# Redesigning a minibinder against a DUF4198 protein

The target is a DUF4198 domain-containing protein from Sphingomonadaceae.

Target sequence: GSEAPIENKATGRYRSTFDVHLTQKGTWRIASVADMLMGSYDLDGKTERLPRGTTAANLAERLPAGATNVRTAEANNRNEIFVTVGEPTTTLFAPTGKGIELVPVTHPNDLFAGETATFQFLLDGKPAAGLPVTVIPGGIRYRDQLGQMDLKTGADGKVAISWPEPGMYWLNVTTPQAEREDGAGGPPPLARRASYVTTLEVMAP

Starting binder: GNVVEIPFEELIAPELVPDEDSEEAFDAFFDLSPGSGLAAYYDPEEGIARVLLFLHPADLDDADLLRDR

Modelled complex:
């Protein structure tokens, strides 16, 4: 890959635009990846939380002198889209092994209203059961209901999704949120967190 | 191969940010996407995917913290 894989970046508060040169035929995966750390440490007999925005790169600066028993868990977010040049392919996709990742059983650029697509989701490189999957059709402004579909991955990490209408769909997969007791407050327990989003075009039949 | 991975903080770096023309553009985008997402248009003559990253307000706190670092 090139040292400058994106061009013509323009960044606003609510959006960023950029260009990617697609130099080979086949399906491309374009992803925005955020990797952060959650956690805690002990200082002066008390347990303290790591500040929000802590990453592997800034962890040492975020720990005060005298901190001990540092405990961290990764928080990984992946937002991606698939773009095909010519014929669809899947042979150039290797999972990174980190966070939630989609393995195409149905190709993500080959979706049609009235049909069912199957996707497999990995967590840290392994098929992951029981992950909540949220699918919401776009065009929310033009209707009174969100149209949300709530699904879960099966034992093999797979989920089957039926598309009622053509259009753009927002798909989100997350690790389950740890529960708190009765709303007494306090920080949630330290837990592995990952989230995945892809935006999918469903074509008319 | 056919993979482009971009650290999120590179897409939100504190550069001279054009003021988005209005809150209406922001509100209209939320009516189209319930969360942060990517959209792309492929220009076959130039061989370029033109990509938009939308940031949902729920994700702006983390983006702001990364921009400050």
């Amino acid at each position: 890959g090139s040292e400058a894989p994106i061009e013509n970046k323009a960044t606003g508060r609510y959006r960023s635009t950029f260009d990617v040169h697609l130099t080979q035929k086949g399906t491309w995966r374009i992803a925005s990846v955020a990797d952060m750390l959650m956690g805690s440490y002990d200082l002066d007999g008390k347990t303290e939380r790591l500040p929000r925005g802590t990453t592997a790169a800034n962890l040492a600066e975020r720990l005060p002198a005298g901190a001990t028993n540092v405990r961290t868990a990764e928080a990984n977010n992946r937002n991606e889209i698939f773009v095909t040049v010519g014929e669809p392919t899947t042979t150039l996709f290797a999972p990174t092994g980190k966070g939630i990742e989609l393995v195409p059983v149905t190709h993500p650029n080959d979706l049609f209203a009235g049909e069912t697509a199957t996707f497999q989701f990995l967590l840290d490189g392994k098929p992951a059961a029981g992950l909540p999957v949220t699918v919401i059709p776009g065009g929310i402004r033009y209707r009174d209901q969100l149209g949300q579909m709530d699904l879960k991955t099966g034992a093999d990490g797979k989920v089957a999704i039926s598309w009622p209408e053509p259009g753009m769909y927002w798909l989100n997969v997350t690790t389950p949120q740890a529960e708190r007791e009765d709303g007494a407050g306090g920080p949630p327990p330290l837990a592995r967190r990952a989230s995945y989003v892809t935006t999918l075009e469903v074509m008319a039949p | 191969g056919n993979v482009v991975e971009i650290p999120f903080e590179e897409l939100i770096a504190p550069e001279l940010v054009p003021d988005e023309d209005s809150e209406e553009a922001f509100d209209a985008f939320f009516d189209l996407s319930p969360g942060s997402g990517l959209a792309a248009y492929y220009d076959p003559e130039e061989g370029i995917a033109r990509v938009l990253l939308f940031l949902h307000p729920a994700d702006l706190d983390d983006a702001d913290l990364l921009r400050d670092r």

Every structure and binding effect here is predicted by computer rather than measured.

## 1. S36->L

Does the binder replacement S36->L leave binding intact?

Prediction: Yes, essentially untouched. This loop position keeps its backbone hydrogen bond to target W170 but loses the one to N79. The binder shifts, gaining packing through its F26 and F30 while giving up a salt bridge to target R141, so gains and losses may cancel. The starting binder remains the working design.

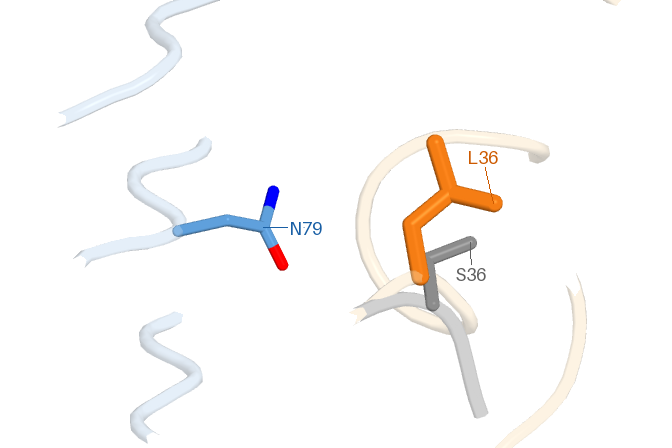
S36->L beside target N79, with the old side chain gray, the new one orange and the target blue. Dashes in these pictures mark polar contacts in a single prediction; the text follows the consensus of the predictions, so the two can differ.

## 2. E5->M, E20->M, L55->F

Is the variant with E5->M, E20->M and L55->F worth pursuing for binding?

Prediction: No, it binds worse. The methionines and phenylalanine touch more of the target, mostly along T11 to T17. However, removing the glutamates breaks salt bridges to target R78 and R15. Nonpolar contact may be a poor substitute for those charge pairs, though no replacement is tested alone.

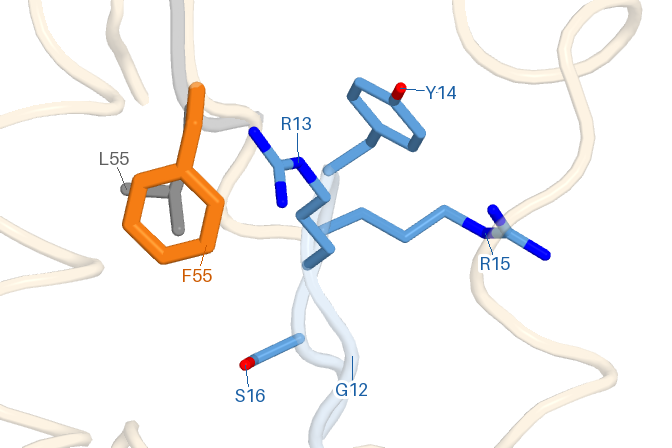
L55->F with target G12 through S16.

## 3. V4->N, F30->V

If we swap in V4->N and F30->V, does the binder hold onto the target any differently?

Prediction: Yes, it loses much of its hold. In the binder's first strand, V4 rests against target W28 and pairs with the backbone of R29 and A31. Polar asparagine keeps none of this, and the binder shifts. Helix position 30 loses only a glancing touch on target I140, so the disturbed strand seems the likelier cause.

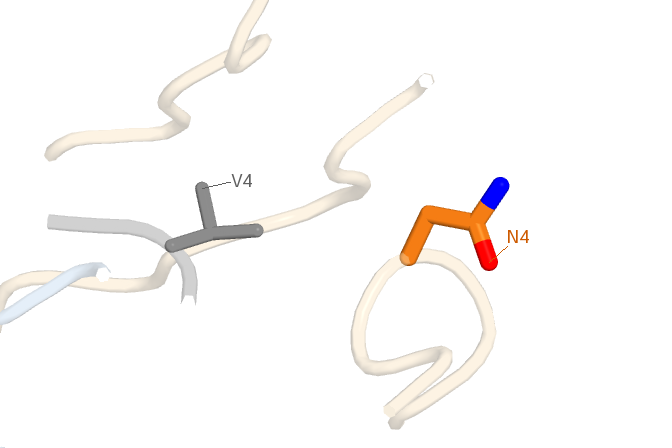
V4->N, with the old binder overlaid on the new pose and no target residue near enough to draw.

## 4. P18->S, L55->I, D64->E

Do P18->S, L55->I and D64->E leave binding intact?

Prediction: Yes, it is about the same. Isoleucine preserves leucine's packing and backbone bond with target Y14, and glutamate preserves aspartate's salt bridge to target R13. Binder P18 has little contact to lose. Similar chemistry appears to do the same job, and the working design stays as it is.

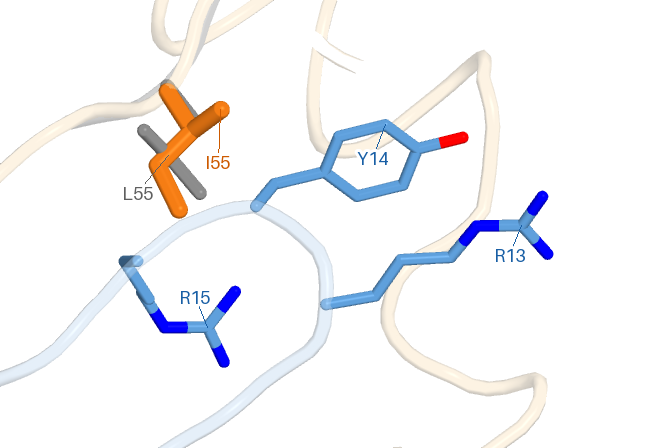
L55->I beside target R13, Y14 and R15.

## 5. F8->P, F26->M, P34->A

Is the combination of F8->P, F26->M and P34->A worth pursuing?

Prediction: No, it binds far worse. Binder F8 and I6 both lose their backbone bonds to target V33. Proline lacks an amide hydrogen and restricts the backbone, so it plausibly frays the strand pairing at position 8. The other changes look milder: methionine still meets target Y14, and alanine keeps target I136 and W170 while losing I140.

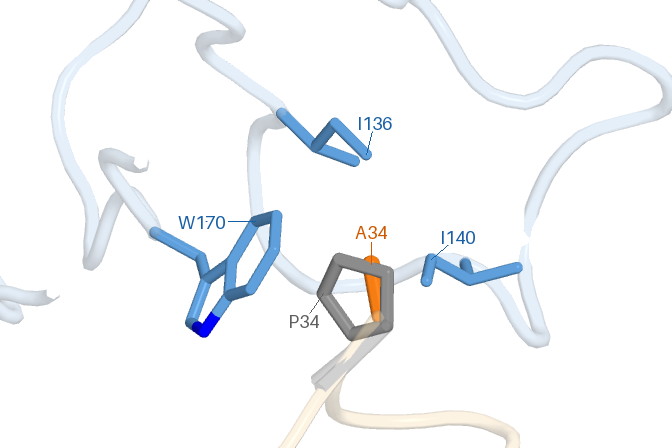
P34->A with target I136, I140 and W170.

## 6. E15->W, L32->D, L38->Y

With E15->W, L32->D and L38->Y swapped in, does the binder hold on any differently?

Prediction: Yes, its hold is far weaker. No reliable bound arrangement emerges, so the new contacts are unknown. Of the original residues, only L38 is closely engaged, lying in the second strand against target N79, E80 and I81. A bulky tyrosine may not fit there, although the other replacements could share the blame.

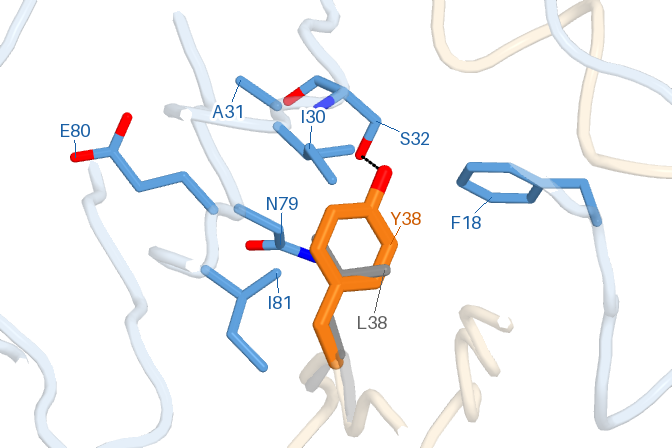
L38->Y among target residues including F18, I30, N79 and I81.

## 7. E10->D, P34->Y, V51->L

Does binding survive E10->D, P34->Y and V51->L?

Prediction: Yes, essentially unchanged. Position 10 binds target K9 through its backbone, which aspartate also supplies. Leucine at 51 retains target F18 and reaches V20 and I30, while tyrosine at 34 trades target I140 and W170 for L146. The rearranged packing brings no net benefit, and none of these replacements is kept.

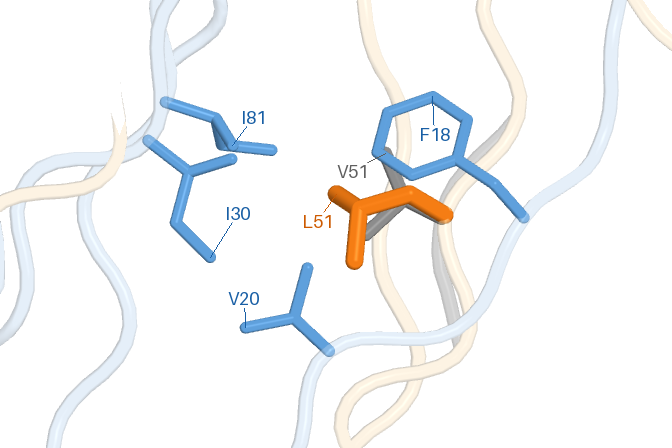
V51->L with target F18, V20, I30 and I81.

## 8. A49->T, R50->Y

Is the variant with A49->T and R50->Y worth pursuing for binding?

Prediction: Yes, it binds better and becomes the working design. Both positions lie in the binder's third strand. Threonine keeps the backbone bond to target V20 and adds packing against it, while tyrosine exchanges a salt bridge with target D19 for contact with T17. The binder also shifts, bringing its F26 onto target M36 and R52. Improved packing may explain the gain, but neither replacement can be credited alone.

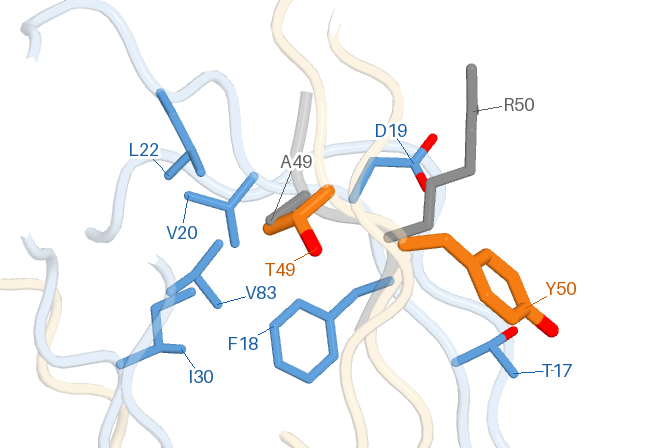
A49->T and R50->Y with target residues including T17, D19, V20 and L22.

## 9. Y50->L, L65->Q

If we swap in Y50->L and L65->Q, does the binder's hold change?

Prediction: Not really; it is the same as before. Leucine leans on target T17 as tyrosine does, suggesting that an aromatic ring is not essential here. Binder L65 has no lasting contact, and glutamine only grazes target R141 and Y142. The working design keeps Y50 and L65.

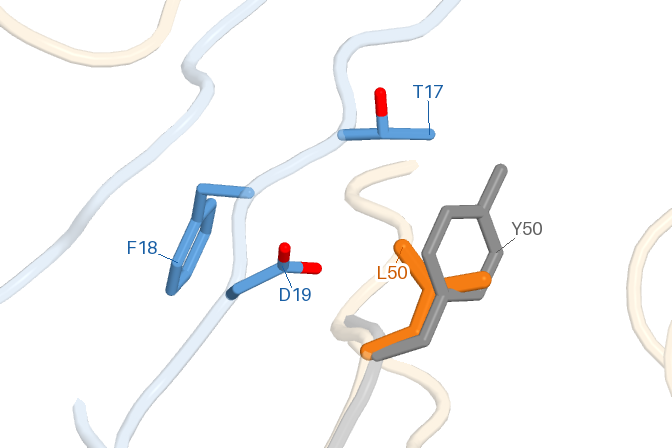
Y50->L beside target T17, F18 and D19.

## 10. I6->P

Does I6->P leave binding intact?

Prediction: No, it severely impairs binding. Binder I6 nestles against the target's I6 and F18 while its backbone pairs with target A31 and V33. With proline, the binder cannot be placed reliably. This lone replacement shows how sensitive the first strand is, probably because proline removes both a backbone hydrogen-bond donor and a well-fitting hydrophobic side chain.

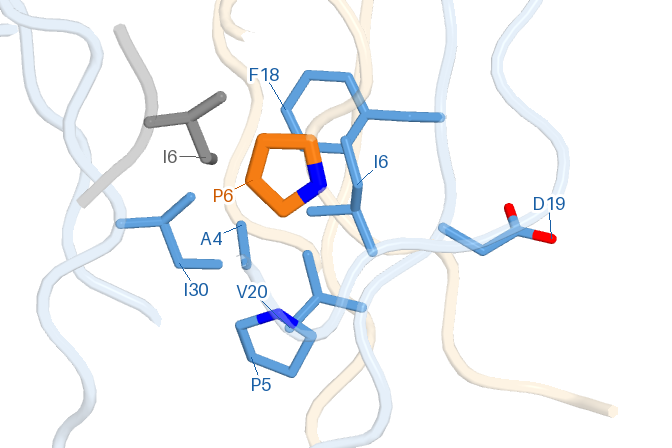
I6->P overlaid on the earlier pose, with target residues including I6, F18, V20 and I30.

## 11. P18->W, F30->I

Is the pairing of P18->W and F30->I worth pursuing?

Prediction: No, it binds far worse. In the working design, F30 on the first helix now lies against a broad target patch including A34, M36, A75, N77 and R193. Isoleucine merely brushes target I140 as the binder shifts. Position 18 trades a backbone bond to target R52 for packing on Y14. Losing the ring's broad contact is a plausible cause, though it is not isolated.

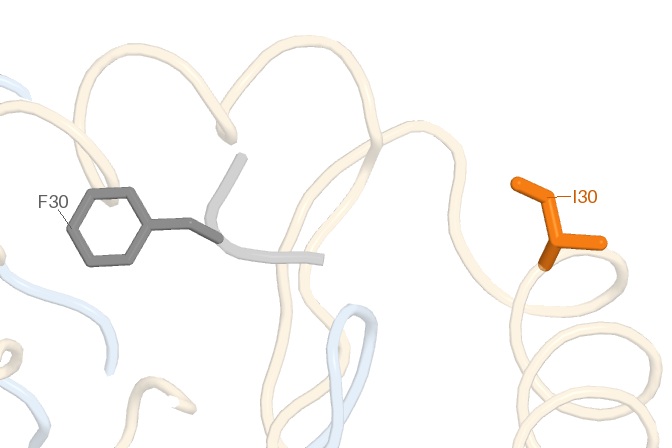
F30->I, with the old binder overlaid on the new pose and no target residue close enough to show.

## 12. N2->Y, I12->N

If we introduce N2->Y and I12->N, does the binder hold on any differently?

Prediction: Yes, it holds far less well. Tyrosine keeps much of asparagine's contact, but loses the hydrogen bond to target K25's backbone and packs against F93 instead of L92. Position 12 only skims the target either way. Farther off, binder F30 loses its packing on target A34 and its backbone bond to N77. These modest changes do not readily explain so large a drop.

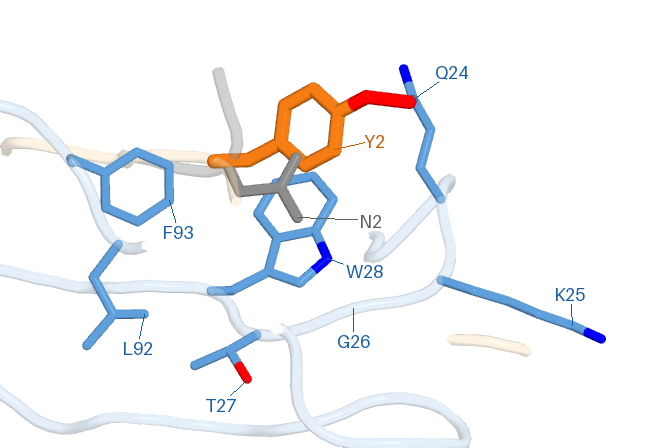
N2->Y with target Q24 through W28, L92 and F93.

## 13. S33->M

Does S33->M leave binding intact?

Prediction: Yes, and it improves it. Serine in the first helix touches target N77 and makes a backbone bond to N79. Methionine keeps both and extends its packing across target S32, V33, A34, R78 and N79. Its long, flexible, nonpolar side chain seems to fill space between target strands that serine cannot reach. M33 joins the working design.

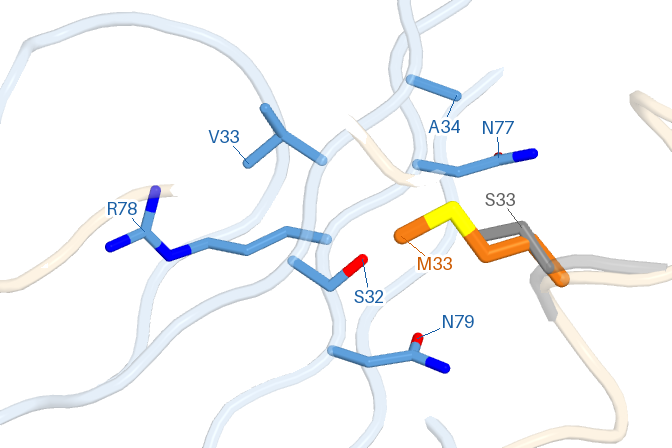
S33->M with target S32 through A34 and N77 through N79.

## 14. A13->P, M33->Q, T49->A

Is the variant with A13->P, M33->Q and T49->A worth pursuing for binding?

Prediction: No, it binds worse. Glutamine hydrogen-bonds to target S32 but gives up methionine's packing on V33, A34 and R78. Proline adds contact with target T11, and alanine loses packing on target V20. The result fits a preference for nonpolar bulk at position 33, but the accompanying replacements leave that uncertain.

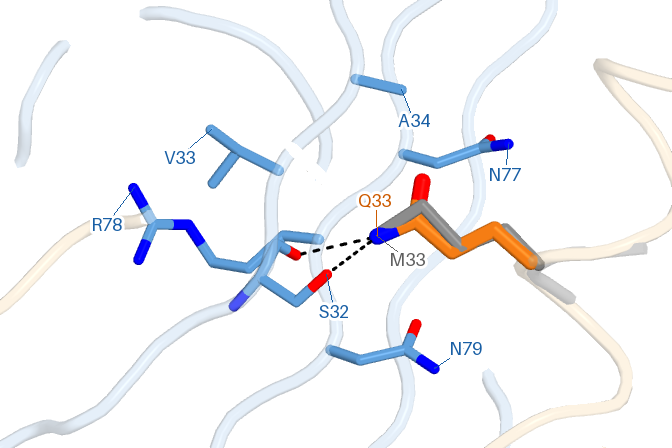
M33->Q with target S32 through A34 and N77 through N79.

## 15. P34->A, T49->A, L65->E

If we swap in P34->A, T49->A and L65->E, does the binder hold onto the target any differently?

Prediction: Yes, it holds on better. In the second helix, the unengaged L65 becomes a glutamate that forms a salt bridge with target R15. Alanine at 34 only lightly touches target N77 and S195, where proline packs, and alanine at 49 keeps its backbone bond to target V20 without threonine's extra packing. The new charge pair is an appealing explanation, though untested alone. All three replacements enter the working design.

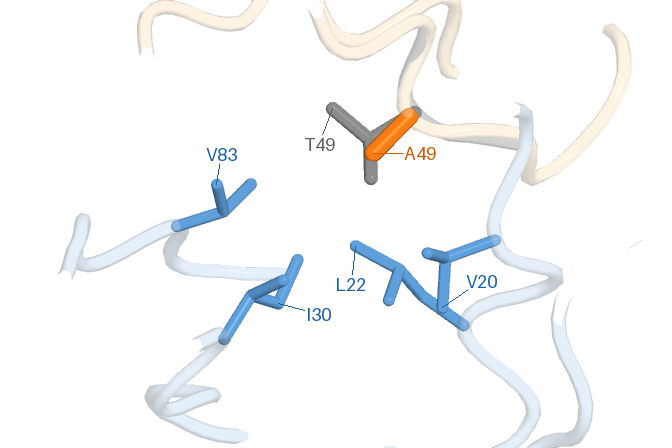
T49->A with target V20, L22, I30 and V83.

## 16. A40->P

Does A40->P leave binding intact?

Prediction: Yes, essentially untouched. Both residues sit against target I81. This second-strand position makes no backbone bond to the target, which may be why proline is tolerated. Binder Y42 loses its packing on target L22, V83 and V85, while binder L38, Y41 and V51 gain contacts. The working design keeps alanine.

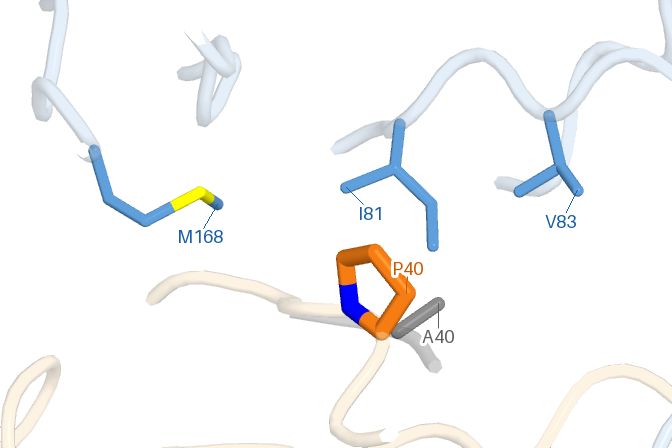
A40->P near target I81, V83 and M168.

## 17. P7->V, L16->P, P57->A

Is the combination of P7->V, L16->P and P57->A worth pursuing?

Prediction: No, it binds far worse. P57 in the second helix lies against target I136 and W170, whereas alanine reaches only W170. Binder positions 7 and 16 have little or no contact before or after. The direct losses look too small to explain the result; removing and adding prolines may also disturb the binder's shape.

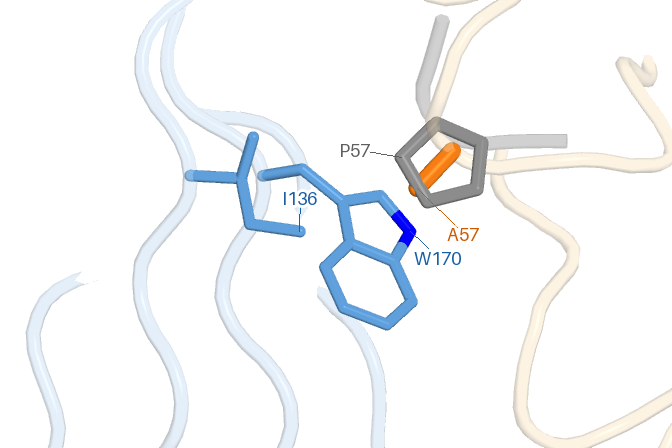
P57->A beside target I136 and W170.

## 18. A49->W, Y50->E, F54->L

With A49->W, Y50->E and F54->L in place, does the binder's hold change?

Prediction: Yes, its hold weakens. Glutamate puts a negative charge beside target D19, where tyrosine packs in the working design, and leucine loses phenylalanine's contact with target W170. Tryptophan adds packing on target V83. Charge repulsion and lost aromatic contact may both contribute, and the variant is set aside.

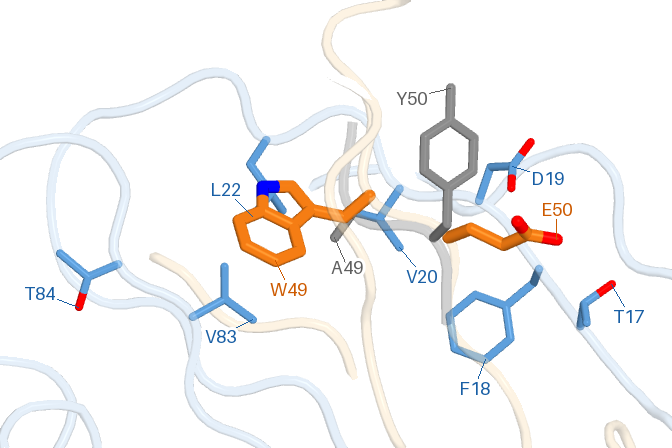
A49->W and Y50->E with target residues including D19, V20, L22 and V83.

## What does this target want from a binder?

The best design comes from step 15 and is predicted to bind far better than the start. It carries S33->M, P34->A, R50->Y and L65->E, with position 49 back to alanine.

Final binder: GNVVEIPFEELIAPELVPDEDSEEAFDAFFDLMAGSGLAAYYDPEEGIAYVLLFLHPADLDDADELRDR

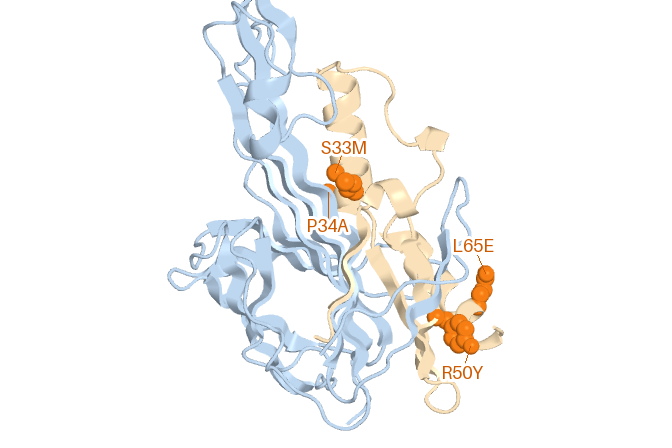
The final complex, with the target pale blue, the binder pale orange and side chains that differ from the start as orange spheres.

The predictions favor backbone pairing along two target segments. Binder V4, I6 and F8 pair with the target's R29 to V33 stretch, and binder G47, A49, V51 and L53 with its S16 to L22 stretch. Hydrophobic side chains at 4, 6, 38 and 51 cover target W28, F18 and I81.

On the binder's first helix, they favor a long nonpolar residue at 33, the only gain traced to a single replacement. Evidence from combined replacements supports phenylalanine at 30 and 54, tyrosine or leucine at 50, and an acidic residue at 65 facing target R15.

The clearest thing to avoid is proline where the binder's backbone pairs with the target. More tentatively, the predictions disfavor a polar residue at binder position 4, tyrosine at 2 or 38, removing P57, stripping acids that meet target arginines, and placing negative charge beside target D19.